A patch of exposed hydrophobic side chains, bordered by glutamates and a glycine-rich loop, poses a mixed chemical problem: a binder has to cover the greasy surface while accommodating the charges and bare backbone around it. This site belongs to a DUF6188 family protein from Rhodococcus fascians, and the binder is a 65-residue miniprotein. All structures and binding outcomes here are computed predictions, not measurements.

Target sequence: MTGPLRALISRSVTAVDVGCTLVLRTSGGYEILVESTLSASGSETDELEGSRYEHASNPLNFVGRVIEQARVSDDGALRLMFNDGTTLVAPADPDYEAWTISGPGGAMVVSMPGGGLAIWD

Starting binder: MLKKIKLSKGYTAIYDEDELPPFAQVETPSGELIDALFILRPDGTARVHFRKEGMRPETFLYEEV

In silico complex, binder last:
Amino acid sequence: MTGPLRALISRSVTAVDVGCTLVLRTSGGYEILVESTLSASGSETDELEGSRYEHASNPLNFVGRVIEQARVSDDGALRLMFNDGTTLVAPADPDYEAWTISGPGGAMVVSMPGGGLAIWD
Amino acid sequence: MLKKIKLSKGYTAIYDEDELPPFAQVETPSGELIDALFILRPDGTARVHFRKEGMRPETFLYEEV
Repeated sequence: MTGPLRALISRSVTAVDVGCTLVLRTSGGYEILVESTLSASGSETDELEGSRYEHASNPLNFVGRVIEQARVSDDGALRLMFNDGTTLVAPADPDYEAWTISGPGGAMVVSMPGGGLAIWD
Repeated sequence: MLKKIKLSKGYTAIYDEDELPPFAQVETPSGELIDALFILRPDGTARVHFRKEGMRPETFLYEEV
């Protein structure tokens, strides 16, 4: 597990910005940027893609949740598990960067096209 | 071998074309060098992830090398 992923554990989501991309800001000064497809727990289908989450009524209400697990699966998906039992999954994208974690001291992980990672810890 | 590529908005990327991941230094119009991840996209744009707090990734146009 990379240093930036480990550093997210026990952090709370302090702000959510929804625009062309989704940004979660956390305690401790981290940001999680999702640039592509997103799914959240409680959905039987993956309905949150691109511009659609700009209009989602409540699926992006993460403020106040505490991150209990943060990991990247073998296929490059970022998976966050929260203290309320919900999850956020950001899959890798074959053609574009899919998600980024950034934090203090230049800590950064980027989901590269195809699911590999670029890491500054 | 280090390469330079001009980007829109007065930026310049400096990278080693043989290295993966594509880490780079990006020079701002004011001359500041910032460590970055430099990703060339098929549509003729470049996506730059700056290793600087508070600085979000940004999309640039570039000229062919």

Initially, binder F23, L37 and I39 cover a patch formed by target V110, M112, A118 and W120. Binder R41, R47 and R56 pair with target E97, E35 and E31, respectively. Each candidate is built on the best design so far, the baseline, and compared with it. Replacements always refer to the binder.

## Candidate 1: D35G/R47N

With D35G/R47N, predicted binding is much weaker, and no reliable complex emerges. In the baseline, binder R47 forms a salt bridge with target E35, which neutral asparagine cannot reproduce. Binder D35 only grazes target W120, but glycine could loosen its strand.

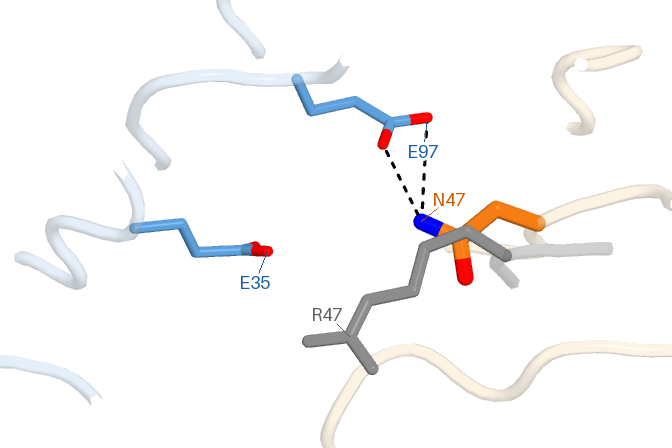
R47N beside target E35 and E97, with the old side chain gray, the new one orange and target residues blue. The close-ups each come from a single predicted structure, whose polar contacts are dashed; the discussion ignores those that don't recur across predictions.

## Candidate 2: F23Y/R51L

The calculation strongly disfavors F23Y/R51L and cannot place the binder with confidence. Both original residues lean on target W120, and binder R51 also hydrogen-bonds to the backbone of target G106. Leucine's side chain cannot make that bond, while tyrosine brings a hydroxyl to a largely nonpolar spot.

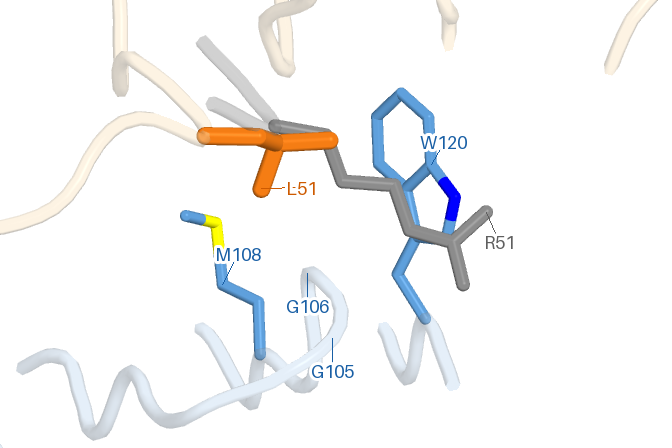
R51L with target G106, M108 and W120.

## Candidate 3: P22M/L37W/R51H

Computed binding goes down sharply for P22M/L37W/R51H, leaving the binding geometry uncertain. Binder P22 and L37 originally share target M112. Tryptophan may be too bulky for the central patch, or histidine too short to reach target G106.

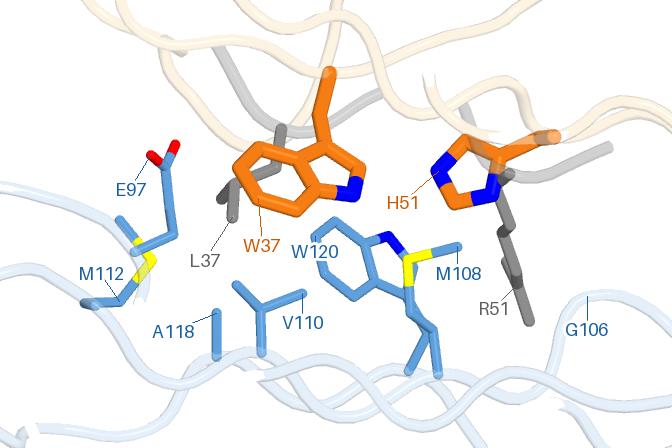
L37W and R51H among target G106, V110, M112 and W120.

## Candidate 4: D35I/F50A/E53K

D35I/F50A/E53K has a large negative predicted effect, with no dependable model of the complex. All three original residues merely skim the target, so their contacts explain little. Cutting binder F50 down to alanine might undermine the binder's own fold.

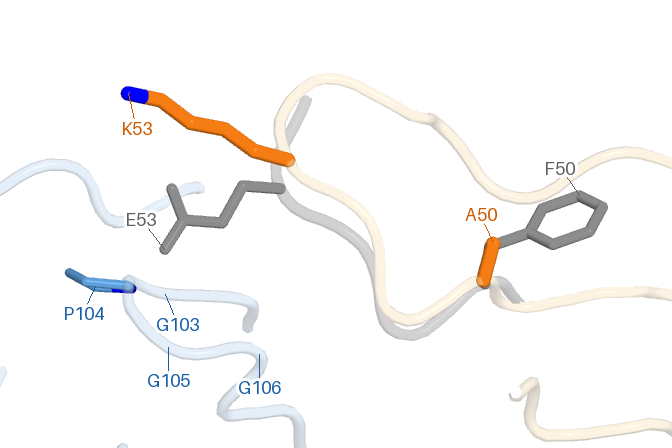
E53K and F50A with target G103 through G106.

## Candidate 5: F50L/E53Y

Predicted binding is about the same with F50L/E53Y, so the pair is not kept. Binder Y53 hydrogen-bonds to the backbone of target G29 and rests on G103 and P104, while binder position 50 still just brushes target M108. The added contacts bring no evident net benefit.

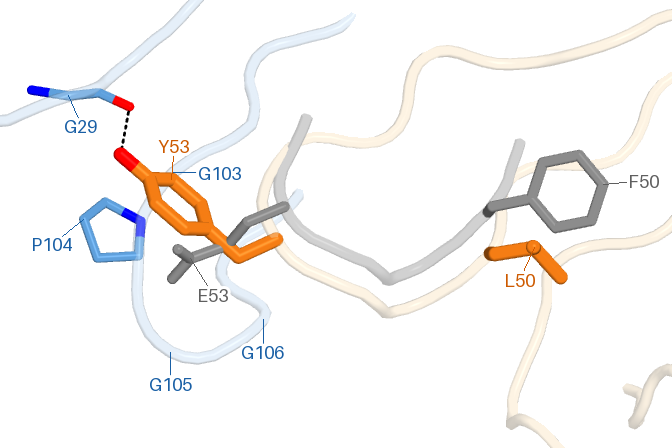
E53Y and F50L with target G29, G103 and P104.

## Candidate 6: F23M/A36R

F23M/A36R is heavily disfavored by the calculation, which finds no convincing placement. Binder position 23 loses the ring that lay against target A118 and W120, and position 36 gains a long, charged side chain near that tryptophan. Either could be responsible.

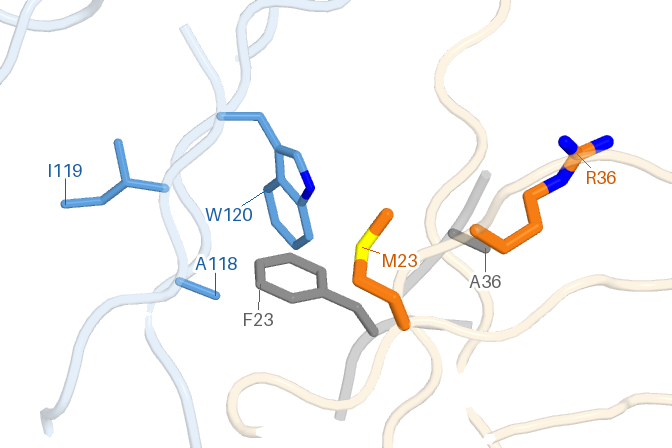
F23M and A36R near target A118, I119 and W120.

## Candidate 7: R51K/E53S

R51K/E53S makes predicted binding weaker. Lysine preserves the charge and the packing against target G106 and W120, but loses the backbone hydrogen bond, suggesting that charge alone is not enough. Binder S53 stays at the fringe, though it may contribute.

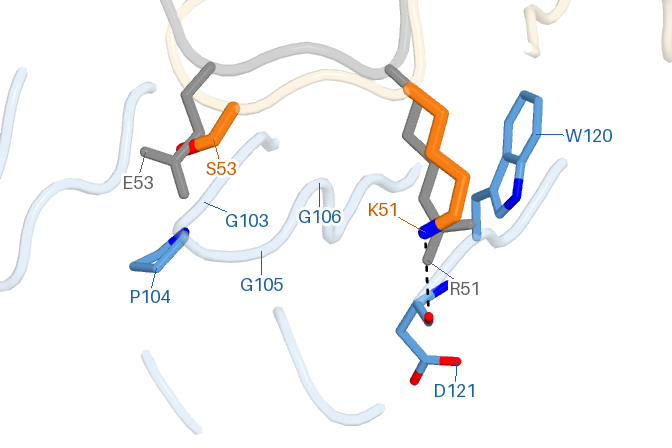
R51K and E53S with target P104, G106 and W120.

## Candidate 8: P22V/H49Y

The predicted effect of P22V/H49Y is negative. Binder Y49 keeps histidine's hydrogen bond to target E97 and adds one to E35. However, the binder loop at position 22 lets go of target M112, and binder I39 loses target P113, possibly outweighing the new bond.

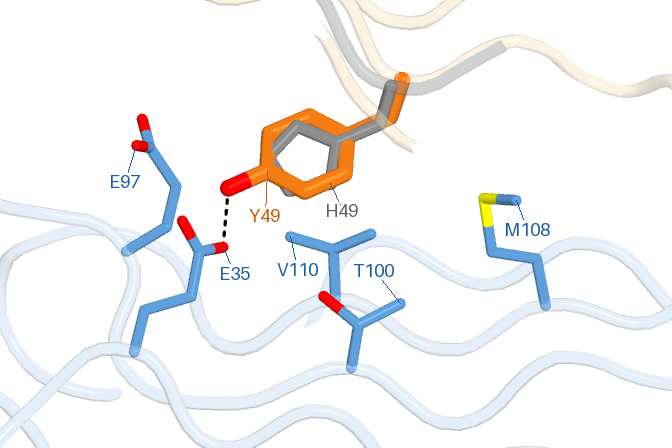
H49Y among target E35, E97, T100 and V110.

## Candidate 9: L37F/R47L

For L37F/R47L, computed binding goes far down and the bound arrangement is unresolved. Phenylalanine enlarges a side chain facing target V110 and W120, while leucine removes the charge that paired with target E35. This candidate alone cannot separate the two.

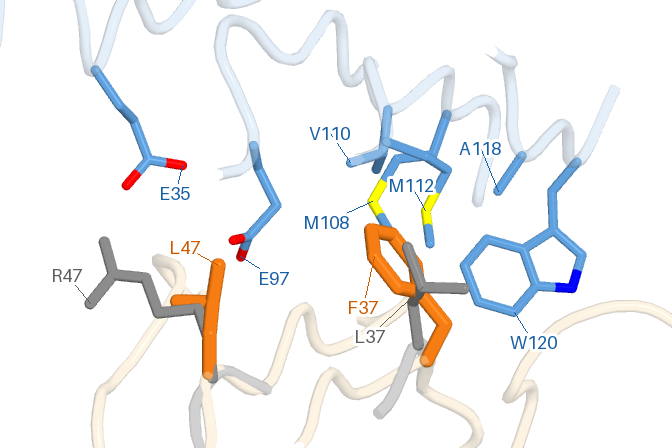
L37F and R47L laid onto the baseline pose, with target E35, E97, V110 and W120.

## Candidate 10: P21L/A36K/R51Y

Predicted binding is far weaker with P21L/A36K/R51Y, and the new contacts cannot be trusted. The replacements remove a loop proline from target A118, put a charge near W120 and take away the arginine bonded to G106. Any of these might matter.

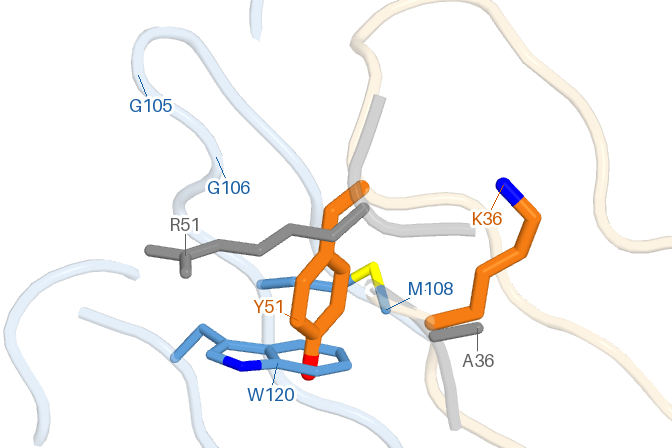
R51Y and A36K laid onto the baseline pose, with target G106, M108 and W120.

## Candidate 11: A13V/R41Y/E53Y

With A13V/R41Y/E53Y, predicted binding is stronger, and this becomes the baseline. Binder Y41 trades a salt bridge for hydrogen bonds to both the backbone and side chain of target E97, keeping contact with Y96 and reaching P113. Binder Y53 again engages target G29, G103 and P104, while binder V13 makes no lasting contact.

Tyrosine suits such spots because its ring can lie against proline while its hydroxyl bonds to backbone. Since E53Y brought no gain alongside F50L, R41Y is a plausible driver, though it is not isolated.

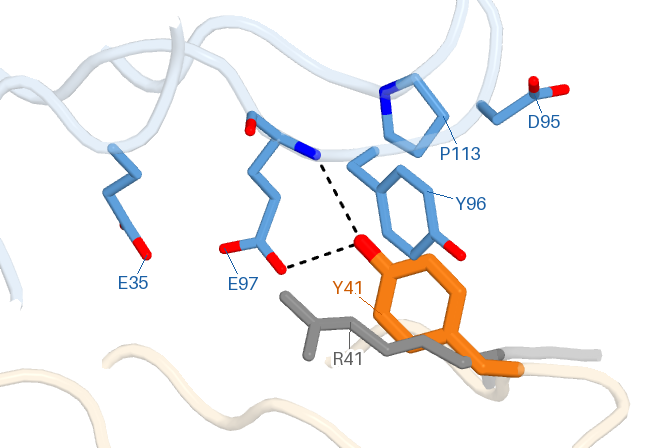
R41Y with target Y96, E97 and P113.

## Candidate 12: H49F/R56W

The calculation disfavors H49F/R56W. Both new rings maintain the earlier packing, but binder position 49 loses its hydrogen bond to target E97, and position 56 its salt bridge to target E31. These carboxylates appear to need polar partners.

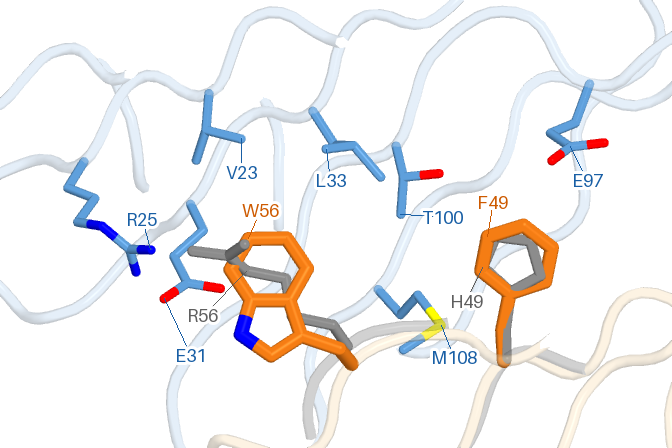
H49F and R56W with target V23, E31, L33 and E97.

## Candidate 13: P22D/R56E

P22D/R56E sends computed binding steeply down. Binder E56 pairs with target R25, but now faces the like charge of E31 and abandons V23 and L33, apparently a poor exchange. Binder D22 still meets target M112, setting a charge against a nonpolar side chain.

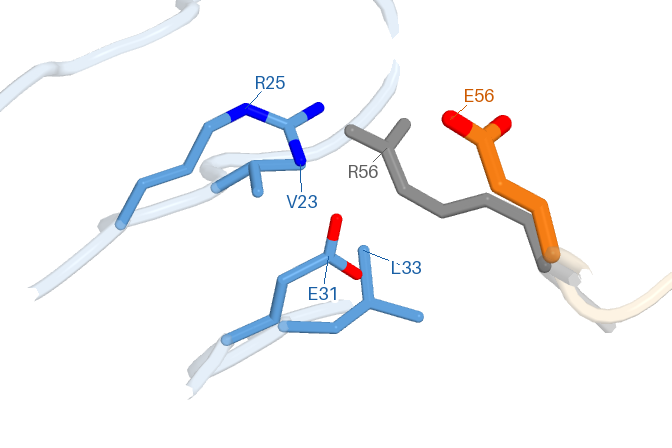
R56E among target V23, R25, E31 and L33.

## Candidate 14: D35E/I39L/R56N

The predicted effect of D35E/I39L/R56N is strongly negative. Binder L39 keeps isoleucine's partners, but N56 loses the salt bridge to target E31, and binder E35 eases away from target W120. Packing also thins at binder Y41, H49 and P57, so the cost may be spread across the interface.

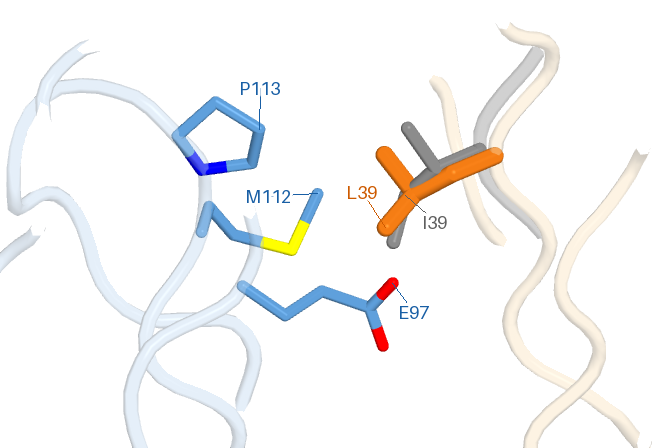
I39L against target E97, M112 and P113.

## Candidate 15: L37F/F38Y

Computed binding goes up with L37F/F38Y, and both join the baseline. Binder F37 retains target V110, A118 and W120 and extends to M108 and I119, whereas its strand neighbor Y38 has no persistent target contact. Broader hydrophobic coverage is the likely explanation, which also points to R47L as the liability in candidate 9.

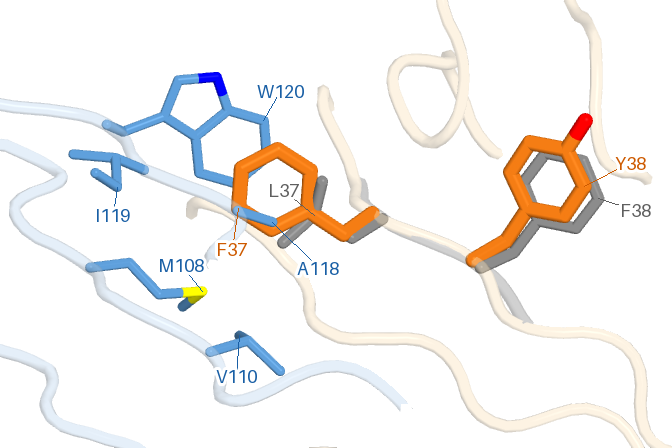
L37F and F38Y with target M108, V110, A118, I119 and W120.

## Candidate 16: F23I/F37V/R51L

F23I/F37V/R51L gives weaker predicted binding. Binder V37 reaches only target M108 and W120, binder I23 leaves W120, and the hydrogen bond to target G106 disappears. The binder shifts, bringing its I39 onto target V110 and W120, perhaps filling space vacated by the rings.

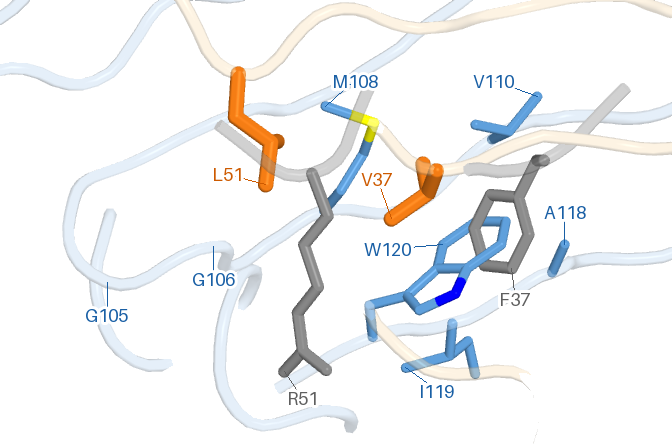
F37V and R51L with target G106, M108, V110 and W120.

## Candidate 17: R51V/Y53S

R51V/Y53S is strongly disfavored by the calculation, with no credible docking. The original loop residues hydrogen-bond to the target backbone at G106 and G29. Valine has no side-chain donor, and serine is probably too short to stand in for tyrosine.

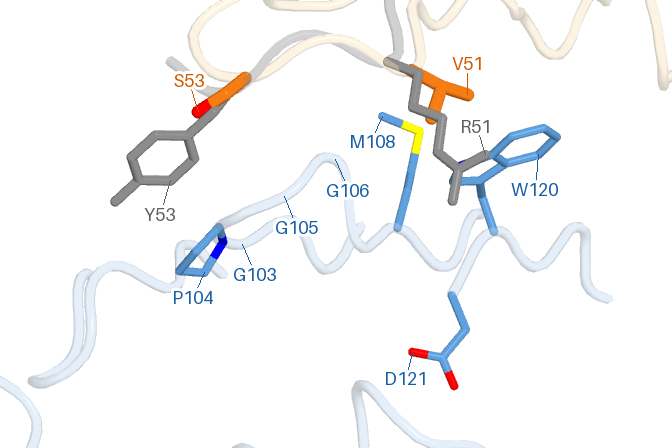
R51V and Y53S near target G103, P104, G106 and W120.

## Candidate 18: S30D/Y41R/H49Y

Predicted binding becomes much weaker with S30D/Y41R/H49Y. Binder R41 forms salt bridges with target E35 and E97, and binder Y49 hydrogen-bonds to both. Yet position 41 gives up target P113 and the E97 backbone, which may matter more. Binder D30 has no stable target partner, and H49Y also featured in an earlier loss, so the cause remains open.

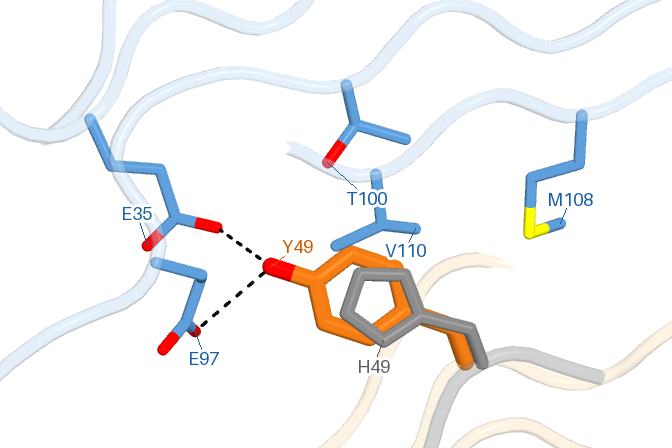
H49Y with target E35, E97, T100 and M108.

## Candidate 19: K9E/F50L

K9E/F50L has a positive predicted effect and is carried forward. Binder position 9 sits in a loop without sustained target contact, and L50 grazes target M108 as phenylalanine did. The contacts do not explain the gain.

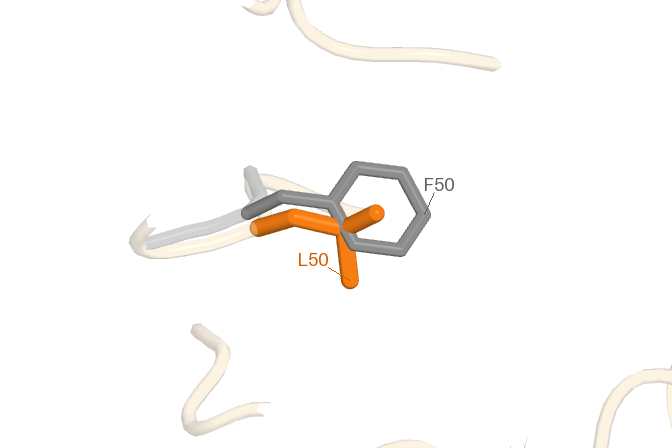
F50L, with no target residue close enough to draw.

## What this target wants

The best design carries K9E/A13V/L37F/F38Y/R41Y/F50L/E53Y. Its predicted binding is much stronger than the starting binder's, and its interface is modelled with confidence.

Its sequence: MLKKIKLSEGYTVIYDEDELPPFAQVETPSGELIDAFYILYPDGTARVHLRKYGMRPETFLYEEV

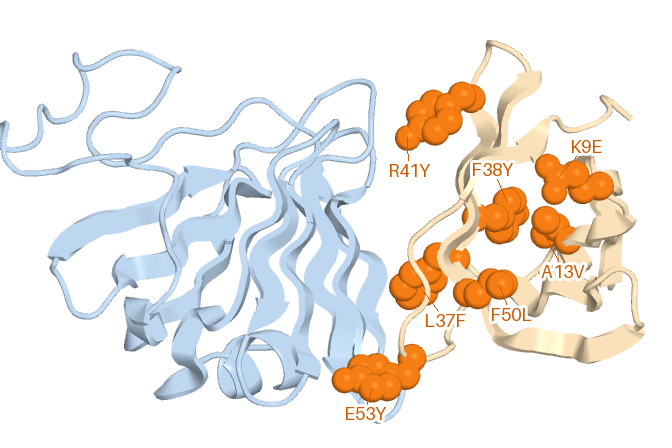
The whole complex, with the target pale blue, the binder pale orange and side chains that differ from the start as orange spheres.

Because replacements come in groups, preferences at single positions are inferences. At the center, the predictions favor broad nonpolar coverage: binder F37 across target M108, V110, A118, I119 and W120, supported by binder F23 on W120 and binder P22 and I39 on M112.

Around that center, they favor side chains that both pack and make polar bonds. Binder Y41 and H49 hydrogen-bond to target E97, binder R47 pairs with target E35 and E97, and binder R56 pairs with target E31. Binder R51 and Y53 reach the target backbone at G106 and G29.

The predictions argue against replacing binder R47, R51 or R56, giving up phenylalanine at 23 or proline at 22, placing a positive charge at 36, or exchanging H49 for a larger ring. At position 37, they favor phenylalanine, with both valine and tryptophan appearing only in disfavored candidates.